The target is a bacterial Cu-Zn superoxide dismutase, with the sequence: MKQFSLPLAALGAALMMAPTAALCETASVTINAISAEGVGDEIGKATISDSDKGAVIDIEVKGLSAGEHGMHIHEKGDCGPGEKDGKKVAGLAAGSHFDPAKTGKHEGPEGHGHMGDLPKLNVEGDATKASLTAPNVKVADIVGRSLMIHAGGDNYTDQPALGGGGARVACGVIKAAQ

The starting design is a helical minibinder of 77 residues: GLSPEERHAFSDFREDMTTLMAQDFGKKKKISKKERKEFMKYYRKQAKKLKKLPKLLKSKEFKEFYKEMMRFLKKKQ

A model of the two together, with the target as the first chain:
């Protein structure tokens, strides 16, 4: 008596190679209005995420005047005021534009100056939502620093000095996301 | 050119001066003689702190920034 051999059905295991996506760090920012008197009300938030094109800044804020606003990472994670010659100055505790290579230059988000020089924020209405890419920034370099929004714009040069941003009007500390 | 430390000190000095000019004078069309005099007193006090960096004080970068400040103040005369 001959045995029937059943053909073994080949279960094709498709090895789903999960893409080894680059591990992306993410930071969060609560953005407050600031003045010479200190840190004021929350006016928005940002999320900063690594990508293959640099750090992506997803920002949502309200209460800024219409127009272009310079936006920069400042070296210290403290949005508080400071004093210069007996005058209180908004956001002075945050220090200068973040410049770990000590370039001393303001050349915009795609230049070779301050690492902290970010794309400007365009405000058209009462609230603004934007997604901006900073090619020279990684999240790991900026956690514990501050995100600063200025009253004026940014022409991405040192003429006028620091691109013309001027007064500091909003700030948040950059925290590692949970 | 300037060393990294001199560039950092210049960047800090420039940031402080422009922040104060913007806060005190940014929205004004004119500043008074008294305000101008007080600002120049402050400038000299801050520049004095840079005397330890004489190459910075003599640099093209510092001189160009000084001229920029003077132009700003003159426009508001």
């Amino acid at each position: 008596m001959k045995q029937f051999s059943l053909p073994l059905a080949a279960l094709g295991a498709a090895l789903m190679m999960a893409p080894t996506a680059a591990l992306c760090e993410t930071a969060s920012v609560t953005i407050n209005a600031i003045s010479a008197e200190g840190v004021g009300d929350e006016i928005g938030k940002a999320t900063i995420s690594d990508s293959d094109k640099g750090a992506v800044i997803d920002i949502e804020v309200k209460g800024l005047s219409a127009g272009e606003h310079g936006m920069h990472i400042h070296e210290k994670g403290d949005c508080g005021p400071g004093e210069k010659d007996g005058k209180k100055v908004a956001g002075l505790a945050a220090g200068s534009h973040f410049d770990p290579a000590k370039t001393g230059k303001h050349e915009g988000p795609e230049g070779h100056g301050h690492m902290g020089d970010l794309p400007k924020l365009n405000v058209e209405g009462d609230a603004t939502k934007a997604s901006l890419t900073a090619p020279n920034v990684k999240v790991a370099d900026i956690v514990g620093r501050s995100l600063m929004i200025h009253a004026g714009g940014d022409n991405y040069t040192d003429q006028p000095a620091l691109g013309g941003g001027g007064a500091r009007v909003a700030c948040g500390v950059i925290k590692a996301a949970q | 050119g300037l060393s990294p430390e001199e560039r950092h000190a210049f960047s800090d000095f420039r940031e402080d001066m422009t922040t104060l000019m913007a806060q005190d004078f940014g929205k004004k069309k004119k500043i008074s003689k008294k305000e101008r005099k007080e600002f120049m007193k402050y400038y000299r006090k801050q520049a004095k702190k840079l005397k330890k960096l004489p190459k910075l004080l003599k640099s093209k970068e510092f001189k160009e920034f000084y001229k920029e400040m003077m132009r700003f103040l003159k426009k508001k005369q």

The site is made mostly of loops, with a few strand residues, and the binder's first helix covers much of it. Near the middle of that helix, Glu15 pairs with target Arg168 and Arg14 with target Asp158. Its early turns lie against the target's Lys102 to Gly104 loop, and its far end reaches target Lys87 to Ala90. The second helix meets target Lys84 and Asp85, and the fourth rests on target Pro160 and Ala161. All structures and binding outcomes here are predicted, and none is measured. Each candidate is built on the template, the best design so far, which at first is the starting design.

Thr19Asp, in the first helix, performs about the same as the template in silico. The threonine only grazes target Val89 and Arg168, whereas the aspartate forms a salt bridge with Arg168. That arginine is already paired with binder Glu15 in the template, which may leave little for another acid to add. The mutation is not kept.

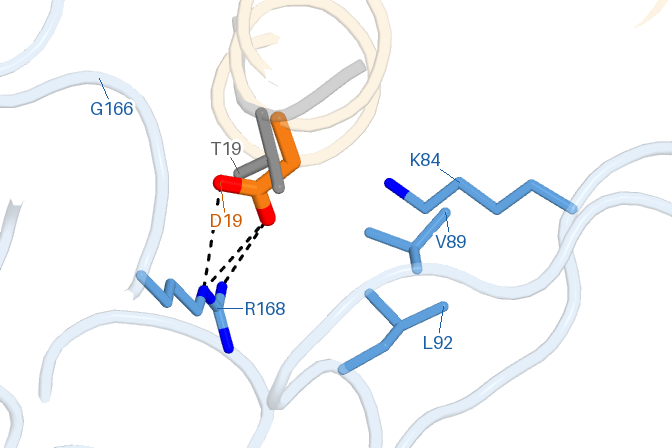
Thr19Asp near target Val89 and Arg168, with the old side chain in gray, the new one in orange and target residues in blue. Each close-up shows one of several predicted models, with close polar atoms joined by dashes; the discussion ignores those that don't recur across predictions.

Lys45Trp, in the second helix, leaves the design about as likely to bind, by the model. The lysine's salt bridge with target Asp85 goes, and the tryptophan finds no lasting partner. Elsewhere, binder Thr19 gains contacts with target Leu92 and Arg168, while binder Ser11 loses its hydrogen bond to target His114. Gains and losses may cancel, and the template stands.

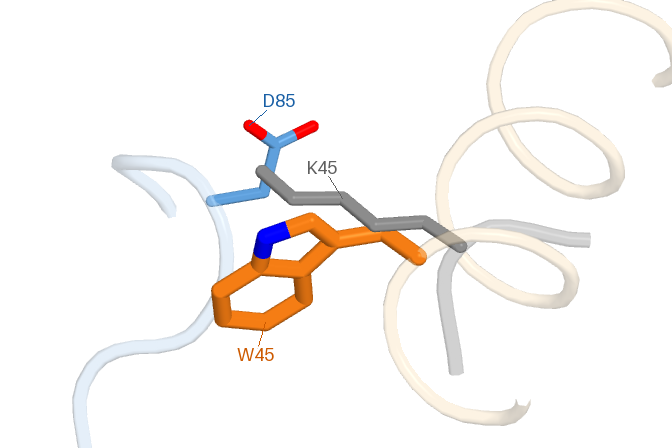
Lys45Trp beside target Asp85.

Gln23Leu, at the far end of the first helix, underperforms in silico. The glutamine hydrogen-bonds to the backbone of target Lys88 and Ala90 and lies against Val89. Leucine has similar bulk but no amide to make those bonds, a plausible reason for the decline. The model cannot place this candidate reliably, so its contacts are unknown, and Gln23 stays.

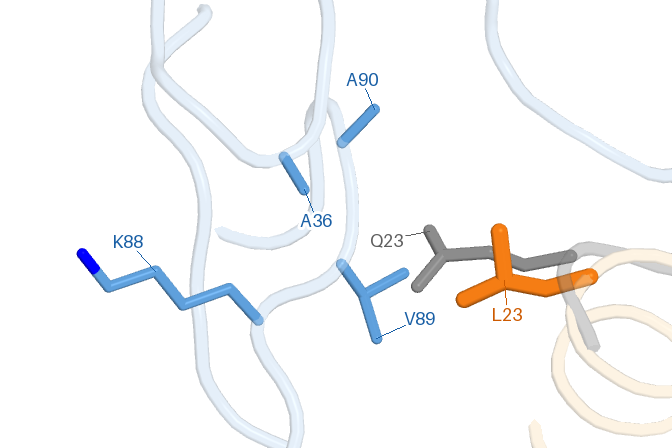
Gln23Leu with target Lys88, Val89 and Ala90.

Arg7Ala, His8Arg and Tyr42Arg together come out level with the template in silico. Alanine at position 7 gives up hydrogen bonds to the backbone of target Lys102 and Thr103. Position 8 trades packing against target Lys102 for a salt bridge with Glu75. In the second helix, where the tyrosine rests on target Lys84 and Asp85, Arg42 pairs with Asp85 but also approaches the positive charge of target Lys87. The new charge pairs, and added packing by binder Leu20, may only offset the costs. None of these mutations is carried forward.

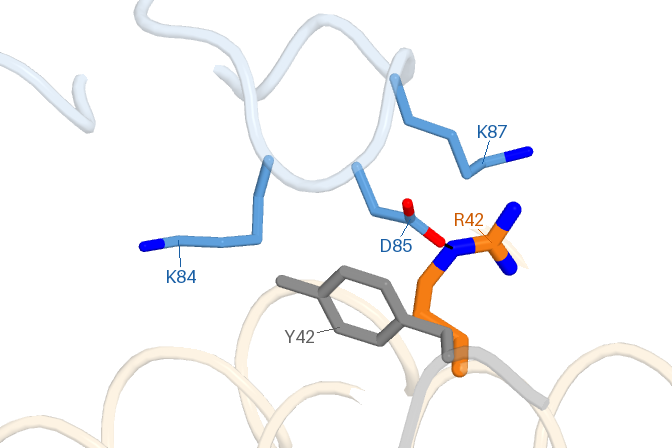
Tyr42Arg among target Lys84, Asp85 and Lys87.

With Glu15Lys, the design is far less likely to bind, by the model. The glutamate sits against target Ser96, His97 and Leu162 and forms a salt bridge with Arg168. No dependable bound arrangement emerges for the lysine version. The likely cause is charge reversal, which would turn attraction to Arg168 into repulsion in the middle of the interface. The template keeps Glu15.

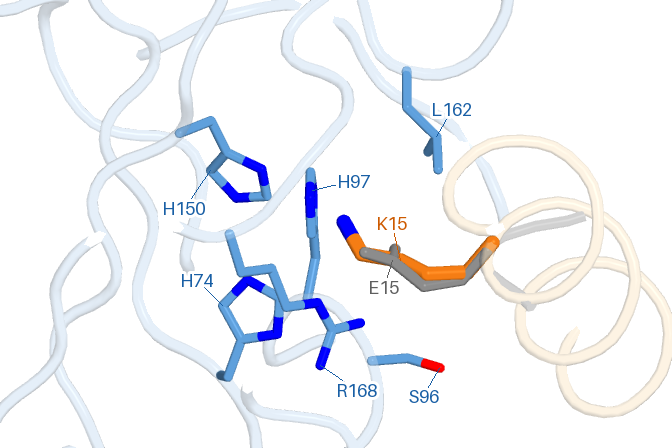
Glu15Lys laid onto the template's pose, with target Ser96, His97, Leu162 and Arg168.

A candidate combining Leu20Tyr, Phe25Leu and Glu68Arg roughly ties with the template in silico. Tyr20 settles against target Lys87, which the leucine only brushes, and position 25 has no stable contact in either form. In the fourth helix, Glu68 packs against target Pro160 and Ala161 and bonds to the latter's backbone, while Arg68 lies on target Gln159 instead. The whole binder shifts, gaining contacts with target Tyr156, Leu162 and Gly166 as binder Arg7 lets go of its loop. The shifted arrangement brings no predicted advantage and is not adopted.

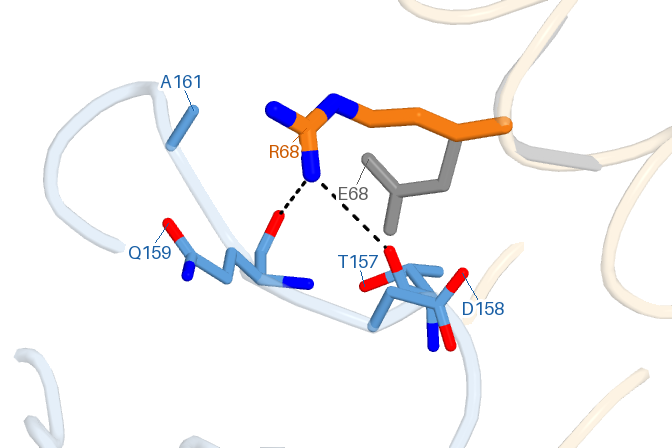
Glu68Arg near target Gln159 and Ala161, with the old binder laid onto the new pose.

Arg14Ile, Gln23Met and Glu68Met as a set underperform the template in silico. All three original side chains hydrogen-bond to the target's backbone: Arg14 at Gly104, Gln23 at Lys88 and Ala90, and Glu68 at Ala161. Arg14 also pairs with target Asp158. Hydrophobic replacements cannot reproduce this chemistry, which probably explains the result, but the binder's placement is uncertain and no single mutation can be blamed. The set is dropped.

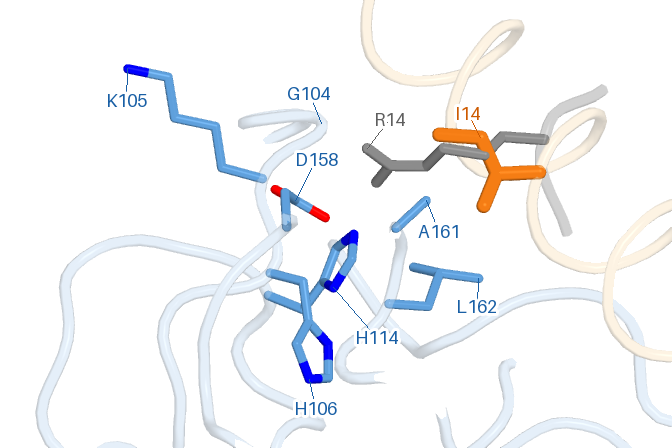
Arg14Ile with target Gly104, Asp158 and Leu162.

His8Tyr, Glu15Arg and Leu20Ile make the design much less likely to bind, by the model. In the template, His8 leans on target Lys102, Glu15 pairs with target Arg168, and Leu20 skims target Lys87 and Val89. The new contacts cannot be read with any confidence. A positive charge at position 15 is the natural suspect, given Glu15Lys, although the other mutations may contribute. The template is unchanged.

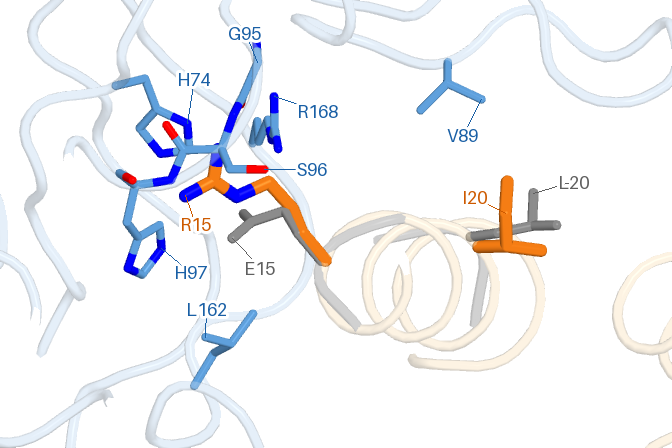
Glu15Arg and Leu20Ile laid onto the template's pose, with target Val89, His97 and Arg168.

Ser11Gln, in the first helix, outperforms the template in silico. The serine touches target Gly104 and hydrogen-bonds to His114. Glutamine keeps a hydrogen bond to that histidine and also packs against it, so a longer polar side chain seems to fit this gap better. The gain comes even though binder His8 loses its contact with target Lys102 and binder Lys45 its salt bridge with target Asp85. This candidate becomes the template.

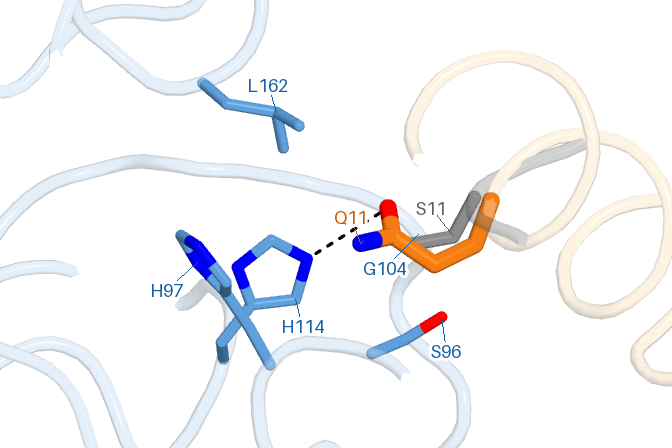
Ser11Gln with target Ser96, His97, Gly104 and His114.

Adding Thr18Ala makes the design far more likely to bind, by the model. The threonine, in the first helix, makes only glancing contact with target Ala161 and Leu162, and the alanine has no persistent contact. Elsewhere, binder Tyr42 gains a hydrogen bond to the backbone of target Lys84. These contacts do not explain so large a gain. Alanine favors a helix more than the beta-branched threonine does, and its smaller size might help the helix settle, but both ideas are inferences. Ala18 joins Gln11 in the template.

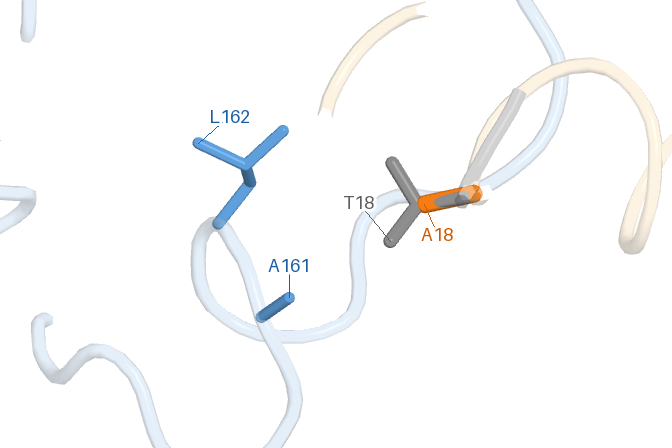
Thr18Ala opposite target Ala161 and Leu162.

The combination of Arg14Gln, Leu20Tyr and Gln46Met underperforms by a wide margin in silico. Gln14 merely rests on target Ala161, without the arginine's salt bridge to Asp158 or its bond to the Gly104 backbone. Tyr20 lies against target Lys87, as the leucine now does. In the second helix, Met46 replaces a hydrogen bond to target Asp85 with simple packing. Since Leu20Tyr appears earlier in a neutral candidate, suspicion falls on the polar contacts lost at positions 14 and 46, though neither is isolated. All three mutations are discarded.

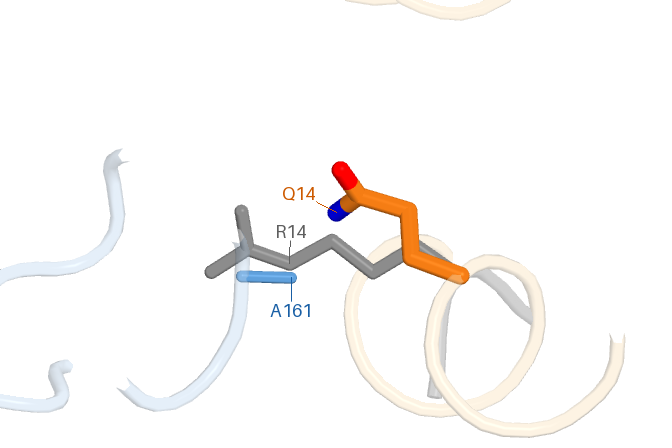
Arg14Gln beside target Ala161, with the old binder laid onto the new pose.

By the model, a candidate carrying Glu15Tyr, Leu20Glu and Gln23Ile is far less likely to bind. It removes the carboxylate that engages target Arg168 and His97, the leucine lying on target Lys87, and the amide that bonds to the backbone of target Lys88 and Ala90. The prediction settles on no trustworthy complex. The result agrees with the single mutations at positions 15 and 23, without showing how much each change costs, and the template is retained.

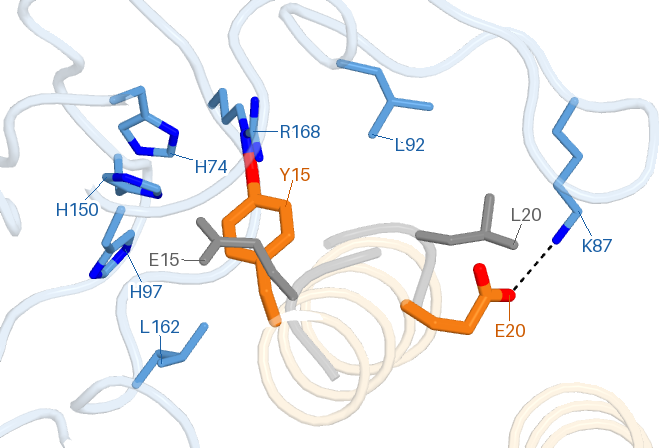
Glu15Tyr and Leu20Glu with target Lys87, His97, Leu162 and Arg168.

Lys45Ile underperforms in silico. In this template the lysine both touches target Asp85 and forms a salt bridge with it, and isoleucine preserves only the packing. Binder Tyr42 also loses its hold on target Lys84, and binder Glu15 loses a hydrogen bond to target His97. Because Lys45Trp removes the same salt bridge from the starting design without penalty, charge alone is an incomplete explanation, and the accompanying losses or the changed template may matter. Lys45 remains.

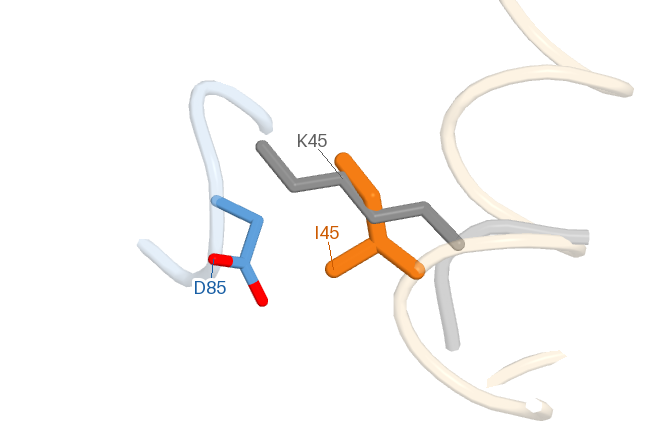
Lys45Ile beside target Asp85.

His8Met, Thr19Ala and Ala22Gly, all in the first helix, together outperform the template in silico. Met8 packs against target Lys102, which the histidine by now hardly reaches. The other two mutations shrink side chains, reducing the packing of position 19 on target Arg168, and of position 22 on target Gly166 and Ala167, to light contact. Meanwhile binder Gln11 gains packing on target Ser96 and a bond to the His97 backbone, and binder Asp16 reaches target Leu92. Smaller residues may let the helix seat better, but the credit belongs to the group. All three enter the template.

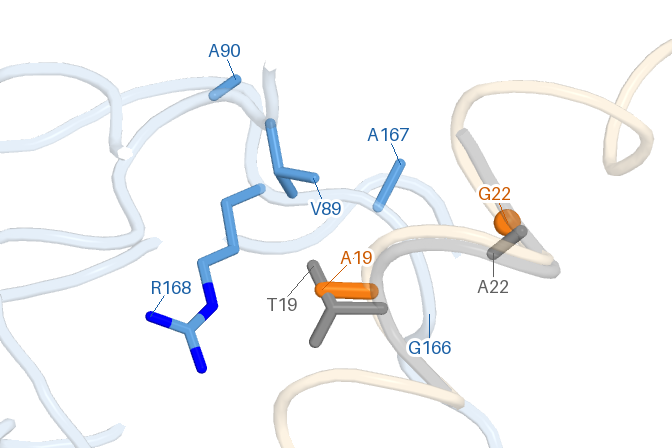
Thr19Ala and Ala22Gly facing target Val89, Gly166, Ala167 and Arg168.

With Gln11Ala, Asp16Leu and Glu38Leu, the design underperforms sharply in silico. Alanine cannot supply the glutamine's hydrogen bonds to target His97 and His114, and leucine cannot replace the salt bridge between Asp16 and target Lys84. Glu38, in the second helix, has no regular target contact to lose. Positions 11 and 16 are therefore the likelier causes, though the candidate's position on the target is too uncertain to confirm this. The mutations are not kept.

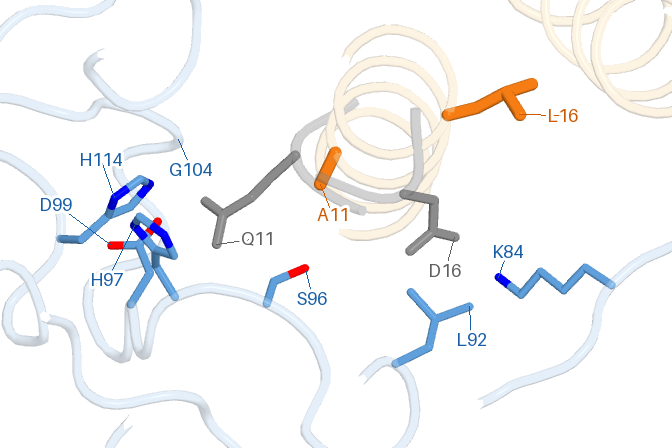
Gln11Ala and Asp16Leu laid onto the template's pose, with target Lys84, Leu92, Ser96, His97 and His114.

The best design overall carries His8Met, Ser11Gln, Thr18Ala, Thr19Ala and Ala22Gly. By the model, it is far more likely to bind than the starting design, and its interface is predicted with confidence.

Its sequence is: GLSPEERMAFQDFREDMAALMGQDFGKKKKISKKERKEFMKYYRKQAKKLKKLPKLLKSKEFKEFYKEMMRFLKKKQ

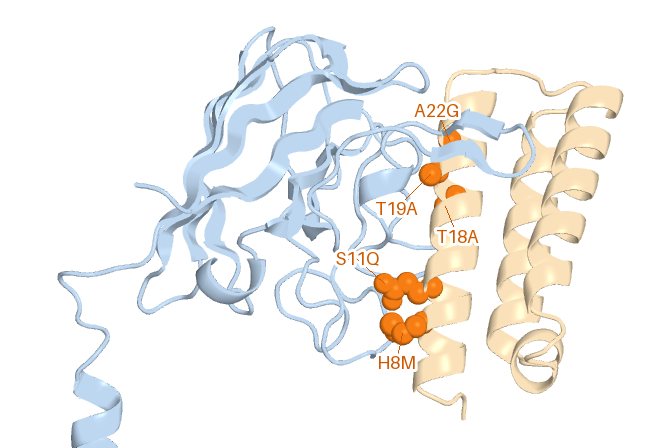
The final complex, with the target in pale blue, the binder in pale orange and the side chains that differ from the start as orange spheres.

Against this target, the predictions favor a helix whose polar side chains match the site's charges and exposed backbone. The clearest preferences are glutamate at binder position 15, facing target Arg168 and His97, glutamine at 11 for target His114, and glutamine at 23 for the backbone of target Lys88 and Ala90. Arginine at 14 for target Asp158 and aspartate at 16 for target Lys84 also appear valuable, though that evidence comes from combined mutations. The second helix supports the interface around target Lys84 and Asp85 through binder Tyr42, Lys45, Gln46 and Lys49, while binder Phe65 and Glu68 cover target Ala161.

Between the polar anchors, the predictions favor small residues, above all alanine at 18. Alanine at 19 and glycine at 22 are favored as a group with methionine at 8. The things to avoid are a positive charge at 15 and hydrophobic replacements for the polar anchors. Extra salt bridges from positions 8, 19 or 42 bring no predicted gain in the candidates that make them.